# Fitting a minibinder to fluorescence recovery protein

A phenylalanine sits at the very end of the target chain, fluorescence recovery protein from Synechococcales. It marks one edge of a largely helical site, which a 94-residue minibinder meets with its first two helices. Every structure and binding effect here comes from calculation, not experiment.

Target sequence: MGVETALAPSETAPELWPDWTELEQQIARTAYDTAHSRALASLIIEIQLQAALVDSAAALWQLHDYLSIQRHRIEGRFDFRPQPILFLFASLVKDKLLDLAELEGLADAKLAKIRAMAQF

Starting binder: MSARERRRRRADYLFGELVALLRGIARFAIRLAASGSGPRSEAEEEALDSAEIAMDQIEEGIAFLRRSGIPRRRLRYLRRALRRVRRRVRAARA

Structure prediction before any mutation:
């Protein structure tokens, strides 16, 4: 099920992107995909590190619980939709999964909102 | 995972992000208020402007969550929190 679930035209086709040009949507898609890949790569590394330390049943179940929590976070976080996307980008910049420069080309008003939210 | 469950996870994520933003702005406002009565730096004025922008975005995020049907208790919590944080920021600016 994740963000890459097989196409459902109703989930992608009716989504309106008011005030987003085609170029802006392309910039957003590229940034989104880049940050998603970084988040997964980071999680893979963390799982490998934790797995190397598993030496008991308790540690094993803690690793399972950790992965389950991270999966839910990633699946909830990564959704390519216009309404929450400025919040997503701000949180990604704050978490260093995305550089604000990678959003260059978005309208100044959008960049200002992302920058402002990422400070806090 | 169903479309309904995906919508719920998105709403849960956004709720958590709005809470985190509110906490960050509140910490900023408390710190600024505690730093005394001297003139504010340019960096502090910029941060106050950023806080206003962020609070406006939180208000939009709350409106989105309301349309998404989150529990009324969560919505009420966010509205009260935003009101309190906004008062702190504006008191710190005055």
């Amino acid at each position: 099920m994740g963000v890459e679930t097989a196409l459902a035209p109703s989930e992608t086709a009716p989504e309106l992107w008011p005030d987003w040009t085609e170029l802006e949507q392309q910039i957003a898609r590229t940034a989104y995909d880049t940050a998603h890949s970084r988040a997964l790569a980071s999680l893979i590394i963390e799982i490998q590190l934790q797995a190397a330390l598993v030496d008991s049943a308790a540690a094993l179940w803690q690793l399972h619980d950790y992965l389950s929590i991270q999966r839910h976070r990633i699946e909830g976080r990564f959704d390519f939709r216009p309404q929450p996307i400025l919040f997503l980008f701000a949180s990604l910049v704050k978490d260093k999964l995305l550089d604000l420069a990678e959003l260059e080309g978005l309208a100044d008003a959008k960049l200002a909102k992302i920058r402002a939210m990422a400070q806090f | 995972m169903s479309a309904r469950e995906r919508r719920r996870r998105r709403a849960d994520y956004l709720f958590g992000e709005l809470v985190a933003l509110l906490r960050g702005i509140a910490r900023f406002a408390i710190r600024l208020a505690a730093s005394g009565s001297g003139p504010r730096s340019e960096a502090e004025e910029e941060a106050l402007d950023s806080a206003e922008i962020a609070m406006d975005q939180i208000e939009e995020g709350i409106a989105f969550l309301r349309r998404s049907g989150i529990p009324r208790r969560r919505l009420r919590y966010l509205r009260r929190a935003l009101r309190r944080v906004r008062r702190r920021v504006r008191a710190a600016r005055a």

Each variant is built on the best design so far, the parent, and its substitutions carry forward only if it improves on that parent. Substituted residues always belong to the binder, and the residues they contact belong to the target.

## Tyr13Arg, Ala54Lys and Gln57Phe

Tyr13 lies against the target's Gly76 and hydrogen-bonds to Arg77 and Ser91. On the second helix, Ala54 touches Met117 and Phe120, while Gln57 meets Phe87, Lys113 and Met117. What do these substitutions do to predicted affinity?

They lower it sharply, and no reliable bound arrangement emerges. Lysine may be too long and charged for alanine's hydrophobic niche, and Arg13 might repel the target's Arg77, but neither effect is isolated.

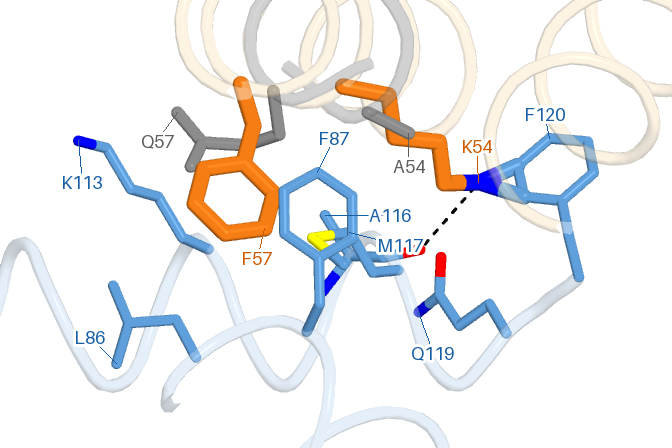
Gln57Phe and Ala54Lys near the target's Phe87, Met117 and Phe120, with old side chains gray, new ones orange and target residues blue. Throughout, dashed lines are the polar contacts of just the one model drawn; the text counts only contacts that most of the models share.

## Arg10His, Leu21Phe and Ala47Glu

Arg10 forms a salt bridge with Asp79 but lies near the like-charged Arg81. Leu21 contacts Phe87, Met117 and Phe120, and Ala47 grazes Gln119 and Phe120. Where does this variant land relative to the parent?

It is predicted to be on par. His10 touches Asp79 without the bridge, and Glu47 stays peripheral. Phe21 gains Ala90 and Ser91 but leaves Phe120, perhaps an even trade.

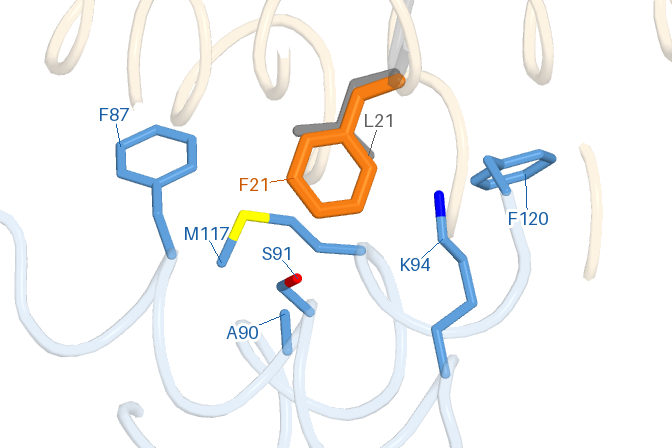
Leu21Phe among the target's Phe87, Ala90, Ser91, Met117 and Phe120.

## Ala47Gly, Gln57Glu and Arg67Tyr

Ala47 and Arg67 are marginal, the latter just brushing Gln83, whereas Gln57 rests against Phe87, Lys113 and Met117. With these substitutions, is binding predicted to drop?

No, it is predicted to stay level. Gly47 remains marginal and Tyr67 finds no lasting partner. Glu57 keeps its neighbors and adds a salt bridge to Lys113, whose benefit may be offset by the cost of drawing charges out of water.

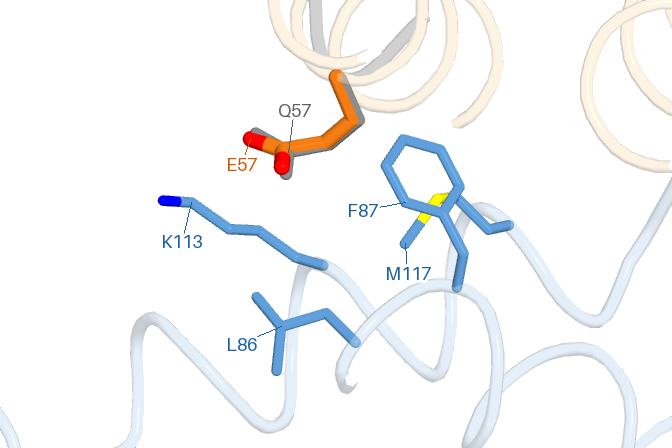
Gln57Glu beside the target's Phe87, Lys113 and Met117.

## Ser2Glu and Arg10Val

Ser2, in the opening loop, has no regular partner, while Arg10 sits against Asp79 and Arg81. How does predicted affinity respond?

It hardly moves. Glu2 stays free, and Val10 touches only Asp79. Removing arginine loses both an attraction and a repulsion, which may roughly cancel.

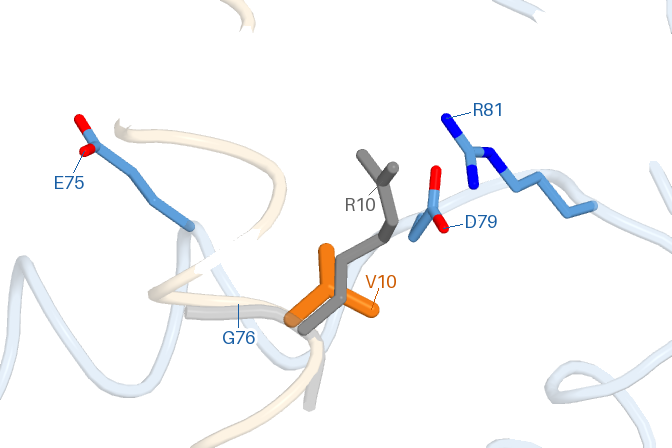
Arg10Val near the target's Asp79 and Arg81.

## Phe28Asn, Ala54Asp and Phe64Val

Phe28 leans on Phe120, Ala54 on Met117 and Phe120, and Phe64 on Gln83 and Pro84. Where does the variant fall against the parent?

Far below it in the prediction, with no trustworthy placement on the target. Both variants with a charge at position 54 have now fared badly, suggesting that this hydrophobic spot resists either sign. Losing two aromatic rings could also contribute.

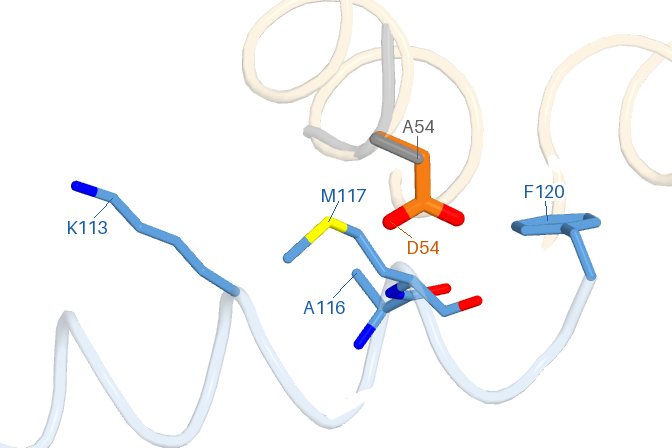
Ala54Asp near the target's Met117 and Phe120, with the variant laid onto the parent's pose.

## Gln57Glu and Phe64Asp

Gln57 neighbors Phe87, Lys113 and Met117, and Phe64 covers Gln83 and Pro84. Suppose both become acidic. Is binding predicted to weaken?

No, it is expected to hold steady. Glu57 again pairs with Lys113, while Asp64 retains Gln83 and loses Pro84. The ring at position 64 appears dispensable, at least in this combination.

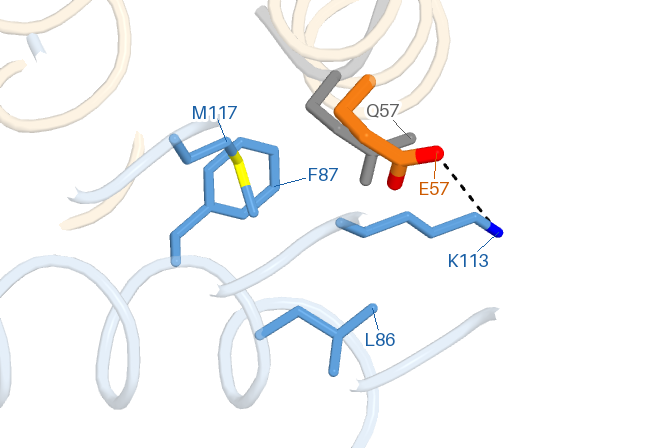
Gln57Glu with the target's Leu86, Phe87, Lys113 and Met117.

## Arg10Ile, Gln57Tyr and Gly61Tyr

Arg10 pairs with Asp79, Gln57 lies between Phe87 and Lys113, and Gly61 scarcely reaches Phe87. What happens to predicted affinity?

It stays much the same. Ile10 touches Gly76 and Asp79, Tyr57 adds Leu86, and Tyr61 spreads over Gln83, Pro84 and Phe87. The binder's Ile58 gains Phe87 as its Leu14 loses it, so the added bulk may largely redistribute the packing.

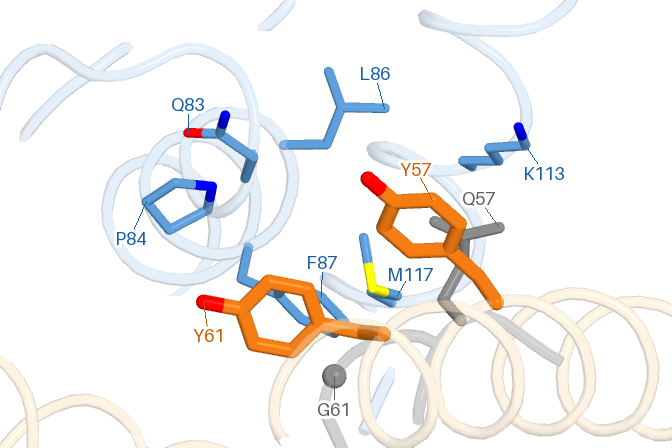
Gln57Tyr and Gly61Tyr near the target's Gln83, Pro84, Leu86 and Phe87.

## Tyr13Trp and Gly24Ser

Tyr13 lies along Gly76 and Arg77, hydrogen-bonding to Arg77 and Ser91. Gly24, further along the first helix, hardly reaches Phe120. Where does this variant stand relative to the parent?

Above it in predicted binding, so both substitutions carry forward. Trp13 gives up the hydrogen bonds but keeps Gly76 and Arg77 and extends to Phe87 and Leu88. Ser24 nestles against Phe120 and hydrogen-bonds to its backbone. The broader ring may bury more hydrophobic surface, and the hydroxyl may secure the target's terminus. Either or both could explain the gain.

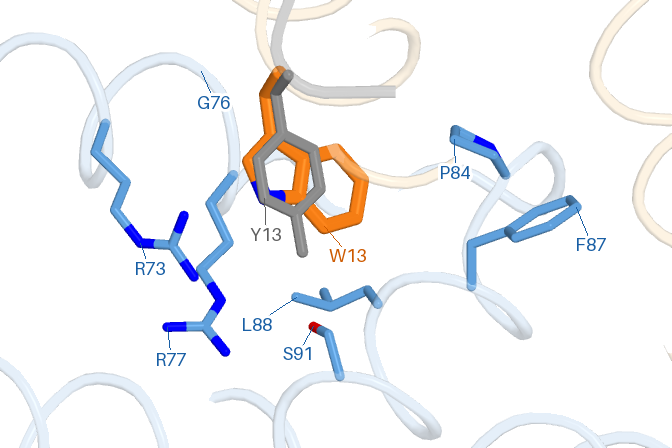
Tyr13Trp among the target's Gly76, Arg77, Phe87, Leu88 and Ser91.

## Arg4Lys, Asp12Asn and Ala51Tyr

In the new parent, Arg4 has no steady partner, Asp12 hydrogen-bonds to His72, and Ala51 touches Phe120. Would these substitutions reduce predicted binding?

No, it remains level. Lys4 and Asn12 make no lasting contact, and Tyr51 only skims Phe120. The binder's Ala54 shifts from Met117 to Phe120, which its Leu21 releases. The larger ring apparently finds no extra surface to cover.

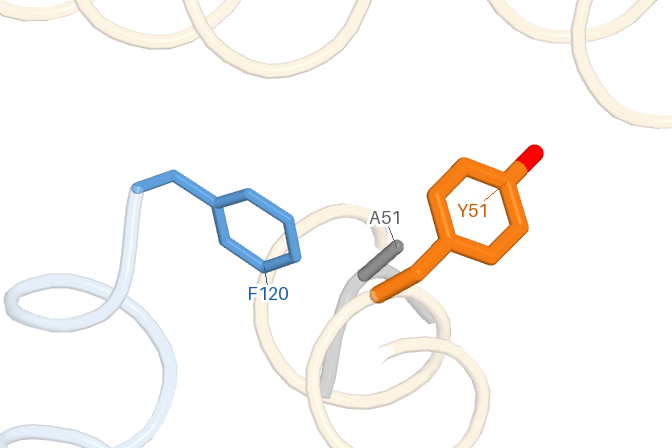
Ala51Tyr beside the target's Phe120.

## Ile53Thr and Arg67Met

Ile53 rests on Lys113 and Ala116, and Arg67 hydrogen-bonds to Gln83 in this parent. What does the pair do to predicted affinity?

It leaves it about unchanged. Thr53, branched like isoleucine but smaller, keeps both neighbors. Met67 loses the hydrogen bond, which probably matters little at the rim, where water competes for it.

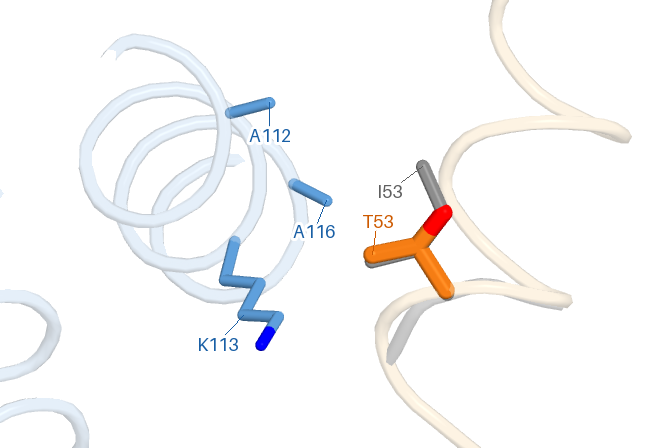
Ile53Thr near the target's Ala112, Lys113 and Ala116.

## Arg6Lys and Ala54Ser

Arg6 lightly touches Asp79, while Ala54 sits against Met117. How does this variant compare with the parent?

The two are predicted to be on par. Lys6 settles against Asp79, and Ser54 hydrogen-bonds to the backbone of Ala116 and Met117. Unlike lysine or aspartate, serine is small and neutral, which probably lets it fit here.

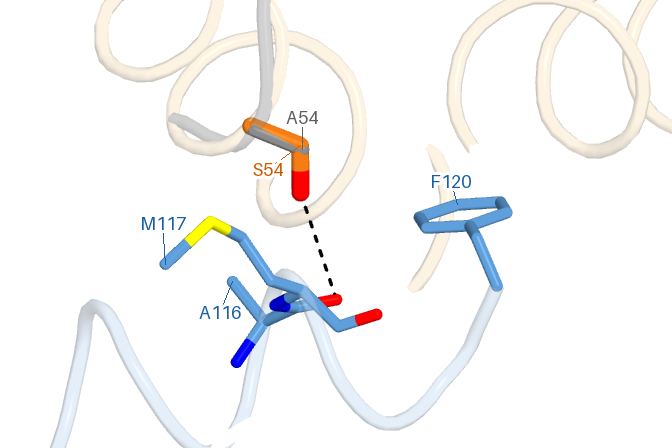
Ala54Ser with the target's Ala116, Met117 and Phe120.

## Ala3Val, Leu18Arg and Ala47Val

Ala3 has no regular contact, Leu18 lies against Phe87, and Ala47 grazes Gln119 and Phe120. Assume all three change. Is binding predicted to drop?

Yes, it is predicted to fall. Val3 stays free, Val47 meets Phe120, and Arg18 still touches Phe87, but the binder's Trp13 loses that ring. Contacts also shift around the binder's Arg7, Arg9 and Arg10. A charge intruding on the hydrophobic packing around Phe87 is the likeliest cause, though Leu18Arg is not tested alone.

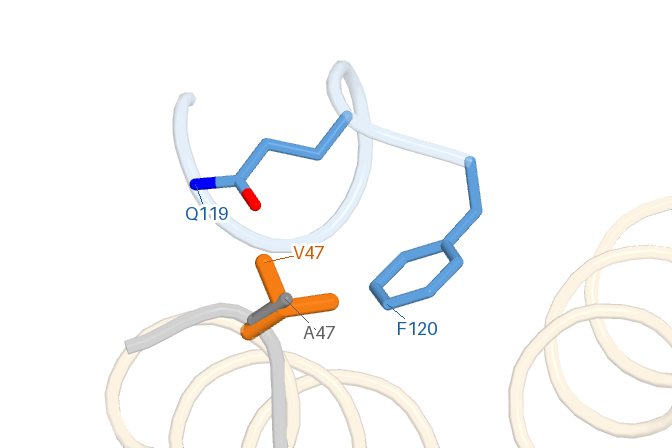
Ala47Val near the target's Gln119 and Phe120.

## Ser50Ala and Gln57Met

Ser50 touches Ala116 and hydrogen-bonds to Gln119, while Gln57 meets Phe87, Lys113 and Met117. Which way does predicted affinity move?

Neither way appreciably. Ala50 exchanges the hydrogen bond for contact with Phe120, and Met57 adds Leu86, while the binder's Leu14 leaves Pro84. Small gains and losses may balance.

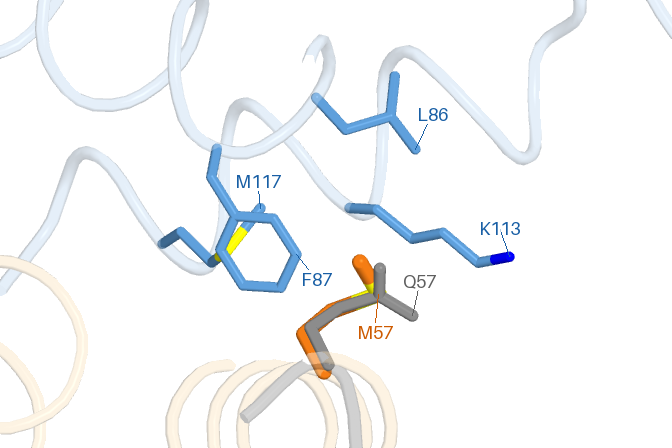
Gln57Met among the target's Leu86, Phe87, Lys113 and Met117.

## Arg4Val, Ala47His and Gln57Phe

Arg4 is unengaged, Ala47 is at the fringe by Gln119 and Phe120, and Gln57 adjoins Phe87, Lys113 and Met117. Where does this variant land?

Level with the parent in the prediction. Val4 stays free, His47 meets Phe120, and Phe57 adds Leu86. The binder's Ser50 loses its hydrogen bond to Gln119, and its Leu14 leaves Pro84. Since Phe57 is tolerated here, the first variant's collapse more likely involves Arg13 or Lys54.

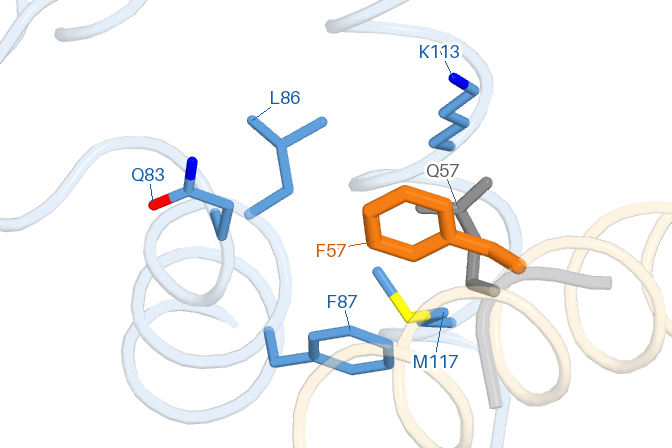
Gln57Phe near the target's Leu86, Phe87, Lys113 and Met117.

## Arg10Ser, Trp13Tyr and Ile25Leu

Arg10 sits by Asp79 and Arg81, Trp13 spans Gly76, Arg77, Phe87 and Leu88, and Ile25 touches Phe120. Is this combination predicted to weaken binding?

No, it is predicted to hold level. Ser10 hydrogen-bonds to Asp79, and Leu25 keeps Phe120. Tyr13 gives up Phe87 and Leu88 but touches Arg73 and restores its hydrogen bonds to Arg77 and Ser91. Either ring seems to serve, hinting that Ser24 matters to the earlier gain, although the accompanying substitutions could mask a loss.

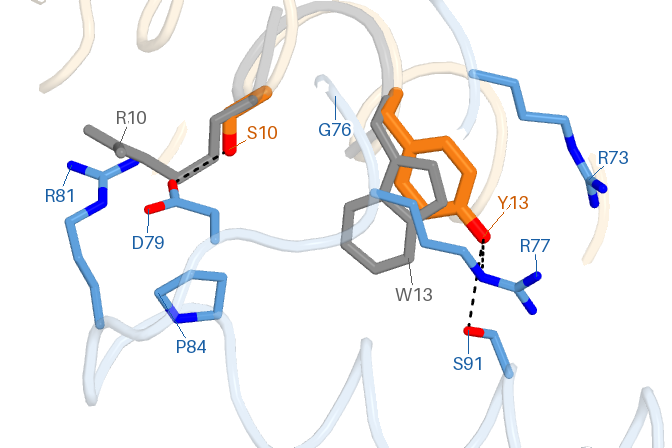
Trp13Tyr and Arg10Ser near the target's Arg73, Arg77, Asp79 and Ser91.

## Arg9Lys, Arg10Gln and Glu17Phe

Arg9 touches His72 and forms a salt bridge with Glu75, close to the like-charged Arg71. Arg10 pairs with Asp79 beside Arg81, and Glu17 pairs with Arg73. What do these substitutions do to predicted affinity?

They raise it, and all three carry forward. Lys9 keeps His72 and Glu75 without approaching Arg71. Gln10 touches Gly76 and Asp79 and hydrogen-bonds to Arg81, although the binder's Arg7 now nears that same arginine. Phe17 trades the salt bridge for contact with Phe87 and Ser91. The binder's Trp13 also gains Ser91, while its Leu21 leaves Phe120 and its Gln57 leaves Phe87.

Aromatic packing at position 17 is a plausible source of the gain, since other variants removing Arg10 stay level, but no substitution is isolated.

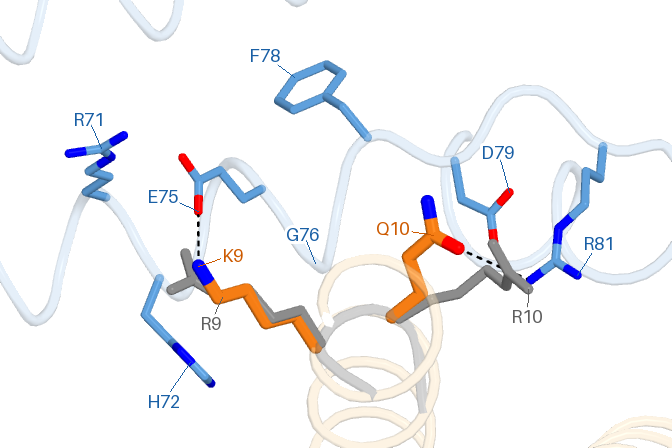
Arg10Gln and Arg9Lys near the target's Arg71, His72, Glu75, Asp79 and Arg81.

## Arg7Lys, Ile25Gln and Ile53Phe

Arg7 lies against the like-charged Arg81, Ile25 against Phe120, and Ile53 against Lys113 and Ala116. Where does this variant sit relative to the new parent?

Far below it in predicted binding. Lys7 only brushes Arg81, Gln25 still touches Phe120, and Phe53 adds Ala112. The binder's Phe17 gains Ala90, but its Ser50 loses packing with Ala116 and Gln119, and its Ala54 moves from Met117 to Ala116. A bulky Phe53 may displace the second helix, and a polar Gln25 may suit Phe120 poorly, though these contacts do not settle why the loss is so large.

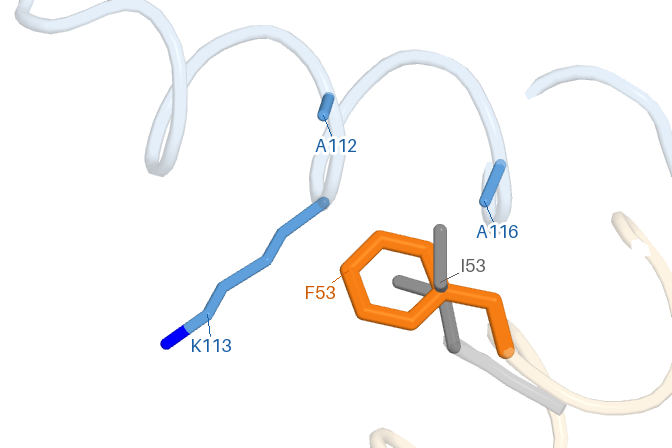
Ile53Phe beside the target's Ala112, Lys113 and Ala116.

## What the target asks of a binder

The best design carries Arg9Lys, Arg10Gln, Tyr13Trp, Glu17Phe and Gly24Ser. It is predicted to bind far better than the starting design, with a confidently modelled interface.

Final binder: MSARERRRKQADWLFGFLVALLRSIARFAIRLAASGSGPRSEAEEEALDSAEIAMDQIEEGIAFLRRSGIPRRRLRYLRRALRRVRRRVRAARA

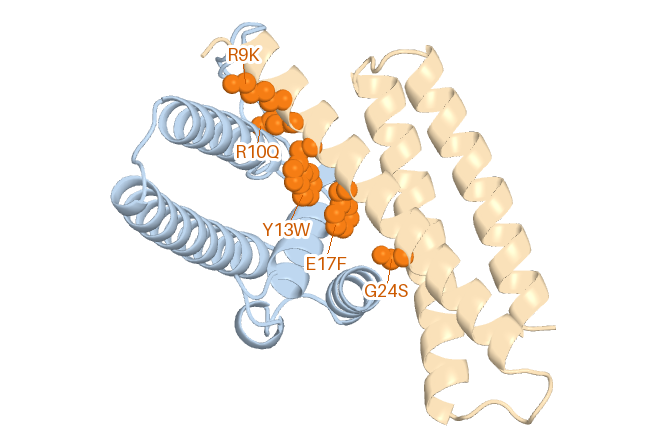
The final complex, with the target pale blue, the binder pale orange and side chains that differ from the start as orange spheres.

The predictions favor hydrophobic cover for the target's two phenylalanines. Around Phe87, the binder supplies Trp13, Leu14, Phe17 and Leu18, with tyrosine also acceptable at 13. Around Phe120, it supplies Ile25, Phe28 and Ala51, plus Ser24 to hydrogen-bond with the backbone. Between these patches, its Leu21 and Ala54 meet the target's Met117.

Along the target's last helix, the predictions favor modest side chains: serine or alanine at binder positions 50 and 54, and isoleucine or threonine at 53. At the polar edge, the favored design pairs Lys9 with the target's Glu75 and places a neutral Gln10 by its Asp79 and Arg81. Binder positions 10, 47 and 57 accept varied chemistry, and extra contacts at 47 and 57 bring no clear predicted benefit.

The substitutions to avoid are charges at 13, 18 or 54, polar replacements at 25 or 28, and a bulky ring at 53. Each appears only alongside other changes in variants predicted to bind worse, so each remains a caution drawn from shared evidence.